Mutations in a minibinder against an Fe/B12 periplasmic-binding domain-containing protein

The target is an Fe/B12 periplasmic-binding domain-containing protein.

Target sequence: MSRSHHPLKAILTKTLAALVLPLATLSPAQAAEHTVDTAFGPVTIEGQPKRVVTLYEGALDATLAVDANAVGAVITRGGTDVADYIKSEAGDIRIVGTPGETNIEAVVAARPDLILTSSRTSKEQYELLSRVAPVVVSNVPLFEPDSWIRETRLYASALGREEAGESVIARVQNRIAEVADLVDEKIPADQRDATLVRWMPQGPLVMAEGLFSASILQAVGFEVTDNDLVKEGRPHSEPLSLENLSSMDQTWIFLATLNEDGQKALDSARKSPAFARLEAVEAGRVASVSGQLWTSASGPLAVLAILDDIETAVRDMNP

Starting binder sequence: MKYNSIHLSLEEVREILKESGLEDIKVLSSYKQSDLTFYIFEDKDGEKFILDSYDVLNFWLPPR

In silico complex, binder last:
Amino acid sequence: MSRSHHPLKAILTKTLAALVLPLATLSPAQAAEHTVDTAFGPVTIEGQPKRVVTLYEGALDATLAVDANAVGAVITRGGTDVADYIKSEAGDIRIVGTPGETNIEAVVAARPDLILTSSRTSKEQYELLSRVAPVVVSNVPLFEPDSWIRETRLYASALGREEAGESVIARVQNRIAEVADLVDEKIPADQRDATLVRWMPQGPLVMAEGLFSASILQAVGFEVTDNDLVKEGRPHSEPLSLENLSSMDQTWIFLATLNEDGQKALDSARKSPAFARLEAVEAGRVASVSGQLWTSASGPLAVLAILDDIETAVRDMNP
Amino acid sequence: MKYNSIHLSLEEVREILKESGLEDIKVLSSYKQSDLTFYIFEDKDGEKFILDSYDVLNFWLPPR
């Protein structure tokens, strides 16, 4: 091949590079751009967003876990603020609505350069929010054991913080392994059956086996069951009467309340003979936990907080 | 600004049920308690059950 004239073209290329604005074409804005695949298609995001509005508790959690600046959040279930477990990291964050009702004026006032939201966001809401800032609607399937991992990766990618995302995932997985070792050491294999229960003013609800916190319990070695009380596709049972409390009994009960009204109902029920004769109660294996964390939260910081609750429960159990 | 729990009208809940392919389930009424809105449903067998608005949004909305 006698096409060795490429060297002359290469010399001209060096000359053109000097005449072309190569530094202008390599501007920080162009080099910092990235694209994230979302439920409503690809979204282009510049650099590391500096003012992030989160319209989903799992997005707030992931944002704070990778040290990004969350400037807006929604309230938690049964509360008027972000959940207690994340409040110190969130600081004086602006509340911009509920998970189902976004206050657009509050979102605009937060001056976001990125909005992170859940897979439940409608196309109409996506289009409206997109007029304010780039919007990431999650494409992660819900209620799988690794959904929090996939969500963390998605939001960390949107935030331009993929390395921090992988670091926090690894830290959480190491912590899971530590708590699993503790469970294996402290609890005989045939004594790891558990229910997860949320006590409401209407009575206790046995929670579905597929919920986020149930998957964390299973990851550390508990056998979580709903005692066949939860129909497929539903989040929990109907409220149990005091006469039927034995239906929620197992070796362990992880017992949650959302707020003061639920706690008052539980405190009253604890005085009953029906509660006192539960085997988990007699054995000292009822772990009191926050329902905001255990039945409504998602994300890596939530996993760490749940793991701390599990470790405390296992270390405090009656010998 | 103070925010209350999620409030879905009964018509909004019916739209969610339709979009989720759950047209055999009826929403009958709602009430507020403990800063939450609860919805009373009847399934195709006539059995009643209760969900709060977070449950309705999380388990019944189609994914995007």
């Amino acid at each position: 091949m006698s096409r060795s004239h490429h060297p002359l073209k290469a010399i001209l290329t060096k000359t053109l590079a000097a005449l072309v604005l190569p530094l202008a074409t390599l501007s920080p804005a162009q080099a910092a751009e990235h694209t994230v695949d979302t439920a409503f298609g690809p979204v282009t995001i510049e650099g590391q967003p500096k003012r992030v509005v989160t319209l989903y508790e799992g997005a707030l959690d992931a944002t704070l876990a990778v040290d990004a600046n969350a400037v807006g959040a929604v309230i938690t279930r049964g509360g008027t603020d972000v959940a207690d477990y994340i409040k110190s990291e969130a600081g004086d964050i602006r509340i911009v609505g509920t998970p189902g009702e976004t206050n657009i004026e509050a979102v605009v006032a937060a001056r976001p350069d990125l909005i992170l939201t859940s897979s439940r966001t409608s196309k109409e809401q996506y289009e409206l929010l997109s007029r304010v800032a780039p919007v990431v609607v999650s494409n992660v399937p819900l209620f799988e054991p690794d959904s929090w991992i996939r969500e963390t990766r998605l939001y960390a990618s949107a935030l331009g913080r993929e390395e921090a995302g992988e670091s926090v995932i690894a830290r959480v997985q190491n912590r899971i392994a530590e708590v699993a070792d503790l469970v294996d050491e402290k609890i005989p294999a045939d004594q790891r059956d558990a229910t997860l229960v949320r006590w409401m003013p209407q009575g206790p609800l046995v929670m579905a086996e597929g919920l986020f916190s149930a998957s964390i319990l299973q990851a550390v070695g508990f056998e979580v069951t709903d005692n066949d009380l939860v129909k497929e596709g539903r989040p929990h049972s109907e409220p149990l009467s005091l006469e039927n409390l034995s239906s929620m009994d197992q070796t362990w009960i992880f017992l949650a309340t959302l707020n003061e009204d639920g706690q008052k109902a539980l405190d009253s029920a604890r005085k009953s003979p029906a509660f006192a004769r539960l085997e988990a109660v007699e054995a000292g294996r009822v772990a009191s936990v926050s329902g905001q964390l255990w039945t409504s939260a998602s994300g890596p910081l939530a996993v760490l907080a749940i793991l701390d609750d599990i470790e405390t429960a296992v270390r405090d159990m009656n010998p | 600004m103070k925010y209350n729990s999620i409030h879905l009208s009964l018509e909004e809940v019916r739209e969610i049920l339709k979009e989720s392919g759950l047209e055999d389930i009826k929403v009958l009424s709602s009430y507020k308690q403990s800063d939450l809105t609860f919805y009373i449903f009847e399934d195709k067998d006539g059995e009643k059950f209760i969900l709060d608005s977070y449950d309705v949004l999380n388990f019944w909305l189609p994914p995007r």

None of these binders has been made or tested; their structures and binding effects are all predicted.

The first design changes the binder's Phe38 to Asn and Arg64 to His. Its affinity is estimated to be lower than that of the starting binder, which remains the working design. In the second strand, Asn38 gives up the ring's packing against the target's Met200 and Gln202. At the C-terminus, Arg64 lies against the target's Phe40 and hydrogen-bonds to the Thr121 backbone, whereas His64 only grazes Arg120. Either loss could matter.

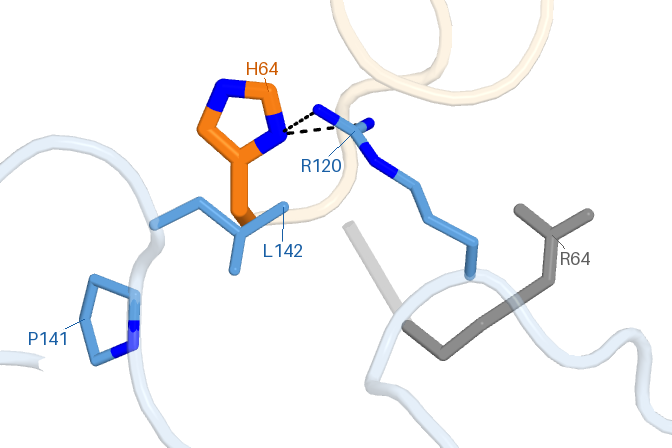
Arg64 to His near the target's Arg120, Pro141 and Leu142, with the old binder laid onto the new pose, the old side chain gray, the new orange and target residues blue. The close-ups each come from a single predicted structure, whose polar contacts are dashed; the description keeps to bonds found in a majority of the models.

Phe49 to Tyr with Asp55 to Ser appears strongly unfavorable to predicted binding. Phe49, in the third strand, rests on the target's Arg234 and Glu238. Asp55, in the second helix, pairs with the target's Arg77 and hydrogen-bonds to His236. Serine removes that complementary charge, but no reliable pose emerges to show which mutation is responsible.

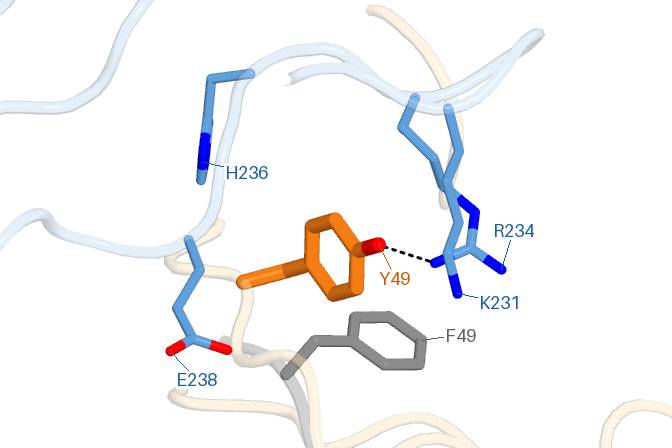
Phe49 to Tyr beside the target's Lys231, Arg234, His236 and Glu238.

Ile50 to Met with Pro63 to Gln has the predicted advantage over the working design, and replaces it. Met50 keeps the third strand's backbone hydrogen bond to the target's Glu238 and adds packing on Gln202 and Pro239, plausibly because its unbranched chain reaches farther. In the tail, Pro63 only brushes the target's Ser119, while Gln63 settles against Arg120.

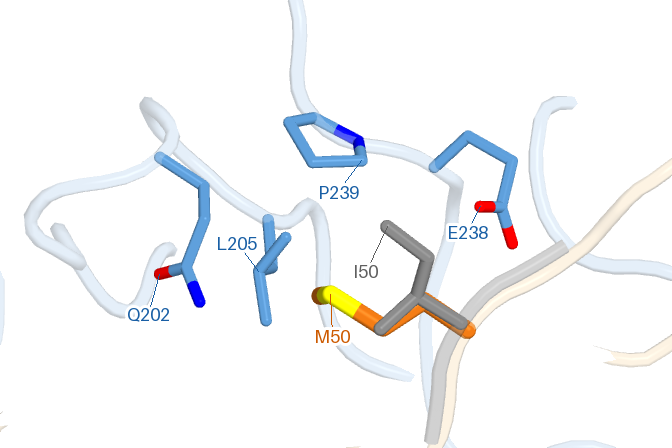
Ile50 to Met among the target's Gln202, Leu205, Glu238 and Pro239.

For Phe38 to Tyr with Phe59 to Leu, the prediction in a word is worse. Tyr38 preserves the contacts with the target's Met200 and Gln202. Leu59, in the second helix, still meets the target's Phe143 and Pro235 but no longer Arg234. The cost may lie in that lost ring or in the added hydroxyl at position 38.

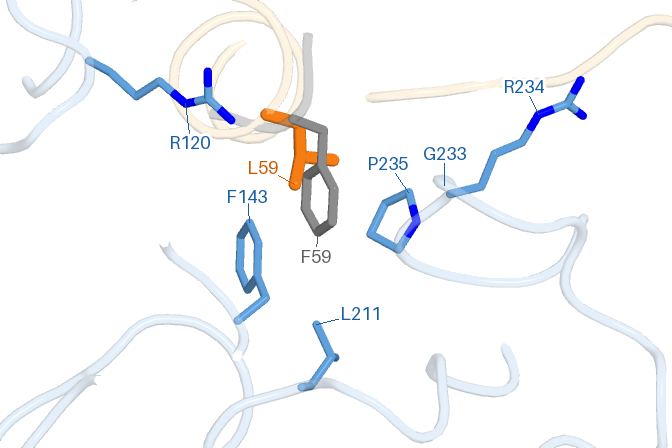
Phe59 to Leu near the target's Phe143, Arg234 and Pro235.

With Glu15 to Lys and Phe59 to His, the estimated affinity is higher, and both mutations enter the working design. Position 15, in the first helix, has no lasting target contact either way. His59 keeps the same target partners as leucine, Phe143 and Pro235, so losing Arg234 is unlikely to explain the previous result alone. Elsewhere, the binder's Ile6, Tyr54 and Leu57 gain packing on the target's Ile75, Ser296 and Pro99, respectively. A flat ring may suit position 59, though neither mutation is isolated.

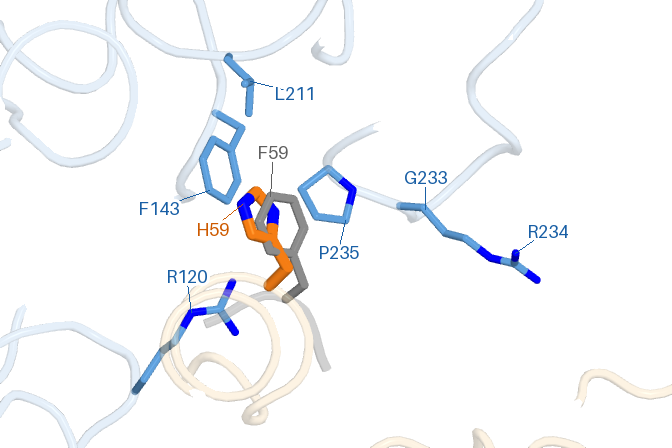
Phe59 to His near the target's Phe143, Arg234 and Pro235.

Tyr3 to Ala with Leu61 to Phe seems unfavorable to modelled binding. In the N-terminal loop, Tyr3 spreads over the target's Ile75 and Ile95 through Thr98 and hydrogen-bonds to Asn103; alanine retains only Ile75. In the tail, Phe61 loses leucine's packing and backbone hydrogen bond with the target's Arg120.

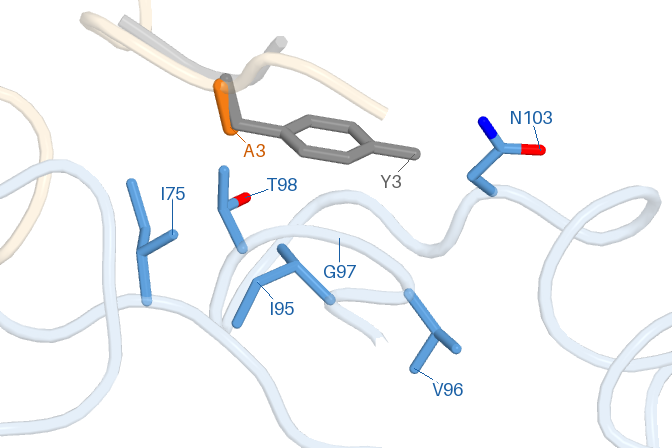
Tyr3 to Ala beside the target's Ile75, Ile95 through Thr98, and Asn103.

Against a design combining Tyr3 to Val, Phe49 to Asp and Tyr54 to Asp, the working design has a large predicted advantage. Three interface rings disappear, including Tyr54 of the second helix, which lies against the target's Arg77, Pro99 and Ser296. Small or charged replacements probably cannot cover these surfaces, but the variant's pose is too uncertain to interpret.

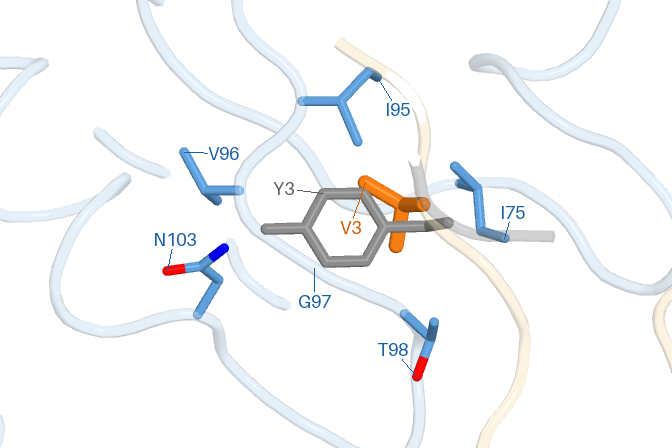
Tyr3 to Val beside the target's Ile75, Ile95 through Thr98, and Asn103.

Tyr3 to Phe with Asp43 to Trp is, by prediction, much worse. Phe3 keeps the ring's packing but has no hydroxyl to bond with the target's Asn103. In the second strand, Trp43 leans on the target's Arg234 and forfeits aspartate's salt bridges to that residue and Lys231. The binder's Glu47 picks up Arg234, apparently without compensating. Packing may be a poor substitute for these polar interactions.

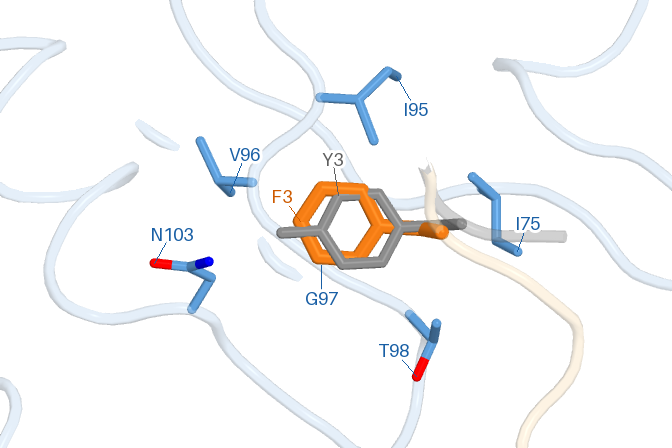
Tyr3 to Phe beside the target's Ile75, Ile95 through Thr98, and Asn103.

A design with Phe49 to Gly, Asp52 to Pro and Leu61 to Phe has a far lower estimated affinity than the working design. No dependable pose is found. Glycine removes the ring lying on the target's Arg234, and proline removes the charge that pairs with its Arg77 and Arg198. Both are also poor strand formers, so the binder's third strand may itself suffer.

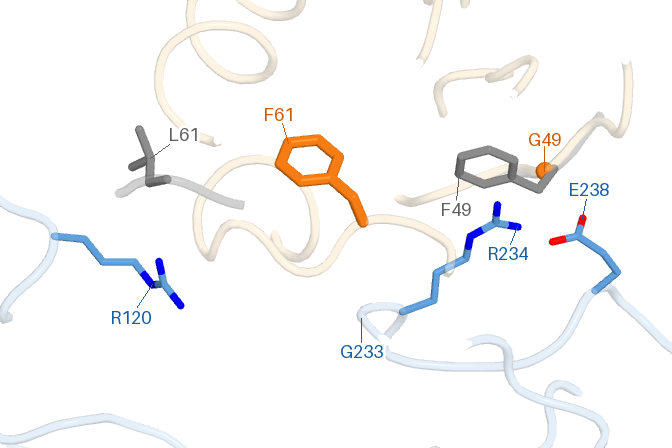
Phe49 to Gly and Leu61 to Phe near the target's Arg120, Gly233, Arg234 and Glu238, with the variant laid onto the earlier design's pose.

Leu36 to Gly with Tyr54 to Leu appears highly unfavorable to computed binding. In the second strand, Gly36 loses leucine's contact with the target's Arg77. Leu54 still meets the target's Arg77 and Pro99 but loses the packing and hydrogen bond at Ser296. The binder's Asp52 also parts from the target's Arg198, suggesting a wider loosening of this region.

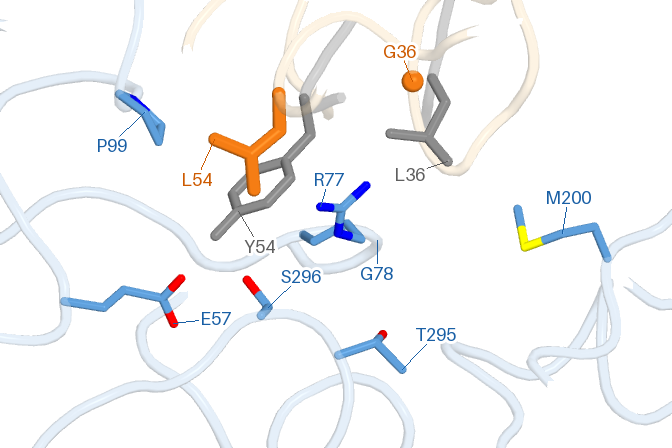
Tyr54 to Leu and Leu36 to Gly near the target's Arg77, Gly78, Pro99 and Ser296.

Compared with Ile6 to Tyr, Gln33 to Leu and Met50 to Gln together, the working design holds a wide predicted lead. Leu33, in the first strand, loses a hydrogen bond to the target's Gln202, while Gln50 trades packing on that residue for one. Tyr6 leaves the target's Pro99 and bonds to the Gly79 backbone. The binder's Tyr3 meanwhile shifts off the target's Ile75, Ile95 and Gly97, a loss that new hydrogen bonds may not repay.

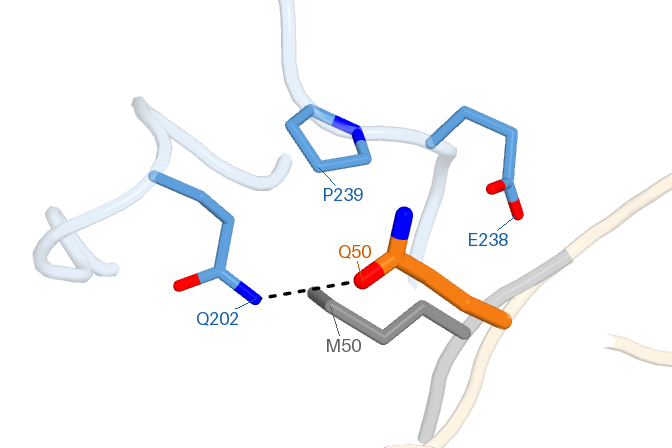
Met50 to Gln beside the target's Gln202, Glu238 and Pro239.

For Ile6 to Phe, Trp60 to Leu and Leu61 to Gly, the computed verdict is better, and all three join the working design. Phe6 leaves the target's Ile75 and lies along its loop from Thr98 to Glu101, where a flat ring can cover exposed backbone. Position 60 hardly engages the target before or after, and Gly61 keeps only a glancing contact with the target's Arg120. The broader packing of Phe6 is a plausible source of the gain, although a more flexible tail could contribute.

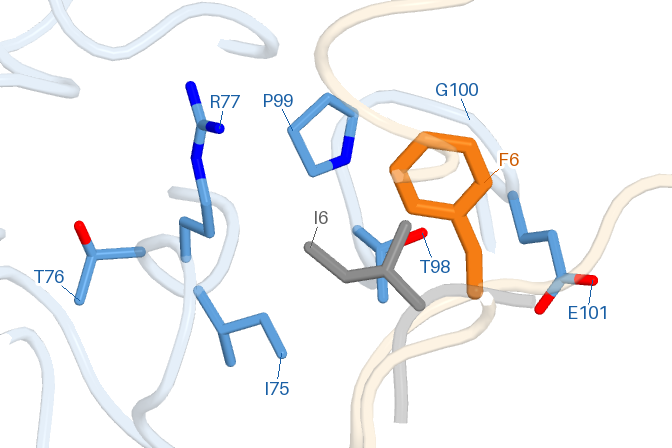
Ile6 to Phe near the target's Ile75 and Thr98 through Glu101.

Ser34 to Trp with Arg64 to Leu gives a lower estimated affinity. Trp34, in a loop, adds contact with the target's Pro201 but loses serine's hydrogen bond to Asp261. Arg64 now packs on the target's Ala39, Phe40 and Ser119 and hydrogen-bonds to the backbone of Ser119 and Thr121; leucine keeps only Ala39. Both mutations sacrifice polar interactions, which may explain the decline.

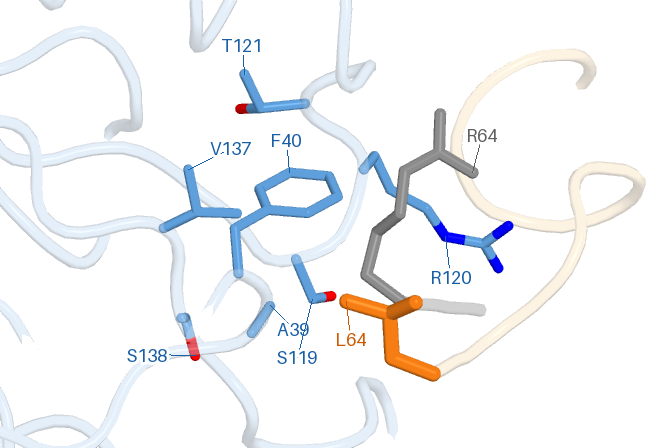
Arg64 to Leu near the target's Ala39, Phe40, Ser119 and Thr121.

His59 to Phe with Arg64 to Tyr seems inconsequential for predicted binding, and the working design stands. Phe59 adds the target's Leu211 and Arg234 to histidine's partners. Tyr64 loses arginine's hydrogen bonds but packs on the target's Phe40, Thr121 and Ser122. Either both positions tolerate these rings or opposing effects cancel.

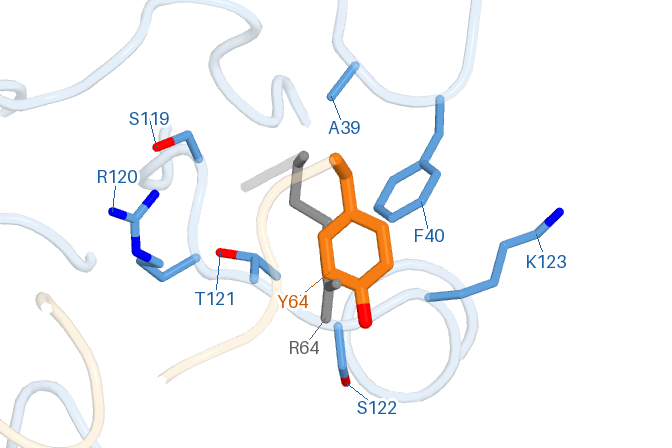
Arg64 to Tyr near the target's Phe40, Ser119, Thr121 and Ser122.

Between Lys48 to Leu with Leu51 to Phe and the working design, the predicted advantage goes to the working design. Both positions are in the third strand. Residue 48 merely skims the target's Glu238 in either form, while Phe51 adds the target's Arg234 to leucine's contact with Pro235. The binder's Asp55, however, loses its salt bridge to the target's Arg198, which may outweigh the extra packing.

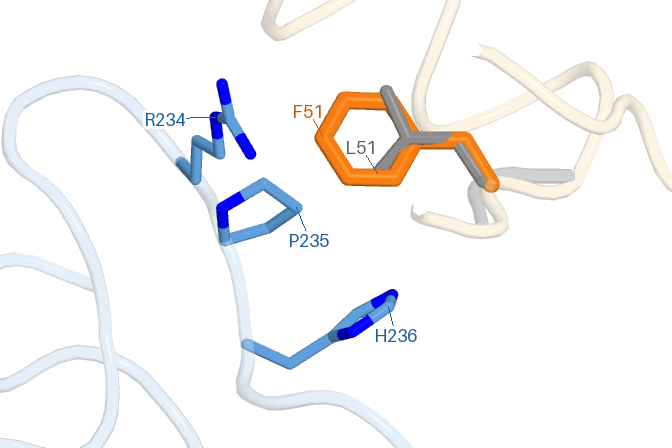
Leu51 to Phe beside the target's Arg234, Pro235 and His236.

Glu47 to Gln with Tyr54 to Arg is predicted to be far worse. Glutamine cannot maintain the third strand's salt bridge to the target's Lys231. Arginine replaces a ring lying on the target's Thr76, Arg77 and Pro99 with a positive charge. Repulsion is plausible, but remains conjecture without a trustworthy pose.

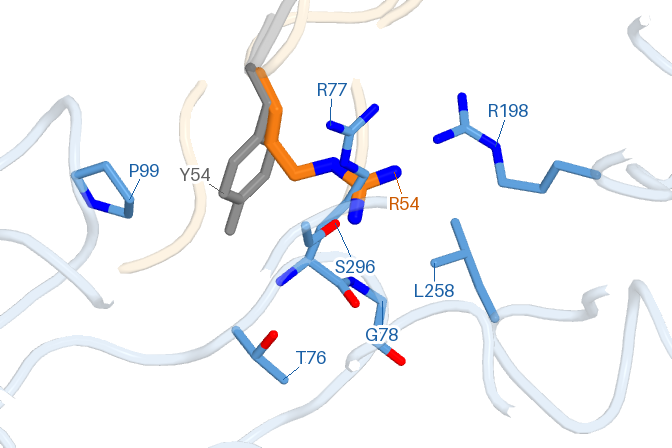
Tyr54 to Arg near the target's Thr76, Arg77, Pro99 and Arg198, with the variant laid onto the earlier design's pose.

With Asp35 to Asn and Asn58 to Asp, the estimated affinity is close to that of the working design, which is retained. Asn35 gives a previously unengaged loop position a hydrogen bond to the backbone of the target's Gly79. In the second helix, Asp58 keeps asparagine's packing on the target's Leu142 and Phe143 and its bond to Arg120. That bond uses the binder's backbone, which may explain the tolerance.

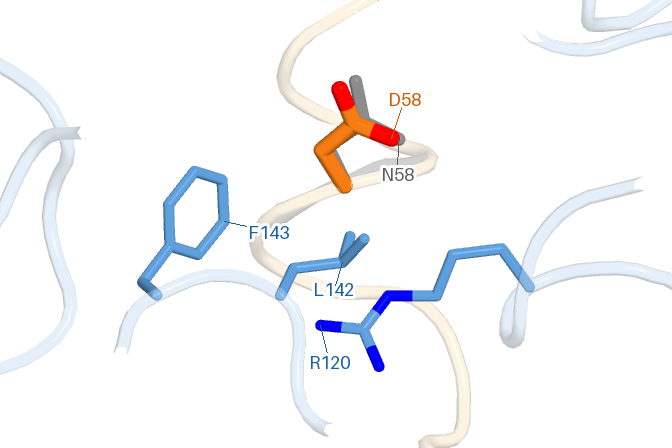
Asn58 to Asp beside the target's Arg120, Leu142 and Phe143.

The best design overall carries Ile6 to Phe, Glu15 to Lys, Ile50 to Met, Phe59 to His, Trp60 to Leu, Leu61 to Gly and Pro63 to Gln. It is predicted to bind far better than the starting binder, with a confidently modelled interface.

Final binder sequence: MKYNSFHLSLEEVRKILKESGLEDIKVLSSYKQSDLTFYIFEDKDGEKFMLDSYDVLNHLGPQR

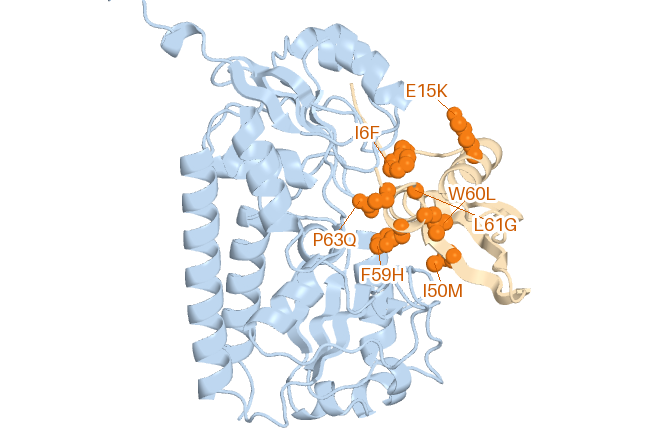
The whole final complex, with the target pale blue, the binder pale orange and side chains that differ from the start as orange spheres.

Because mutations always come in groups, preferences at single positions are inferences. The predictions favor aromatic rings laid against the target's loops: the binder's Tyr3 near Ile95 and Asn103, Phe6 along Thr98 to Glu101, Phe38 on Met200, Phe49 on Arg234, and Tyr54 on Arg77 and Pro99. They also favor acidic side chains facing its basic residues, with the binder's Asp43 and Glu47 at Lys231, and Asp52 and Asp55 at Arg77. Binder position 50 appears to suit a flexible nonpolar chain, 59 a ring, and 64 arginine or possibly tyrosine, while Gln33 and Ser34 supply hydrogen bonds to the target's Gln202 and Asp261.

The predictions argue against removing those acidic groups, shrinking the rings, or placing phenylalanine at binder position 61. Even adding or removing a hydroxyl deserves caution, since every design that replaces the binder's Tyr3, Phe38, Phe49 or Tyr54 has weaker predicted binding.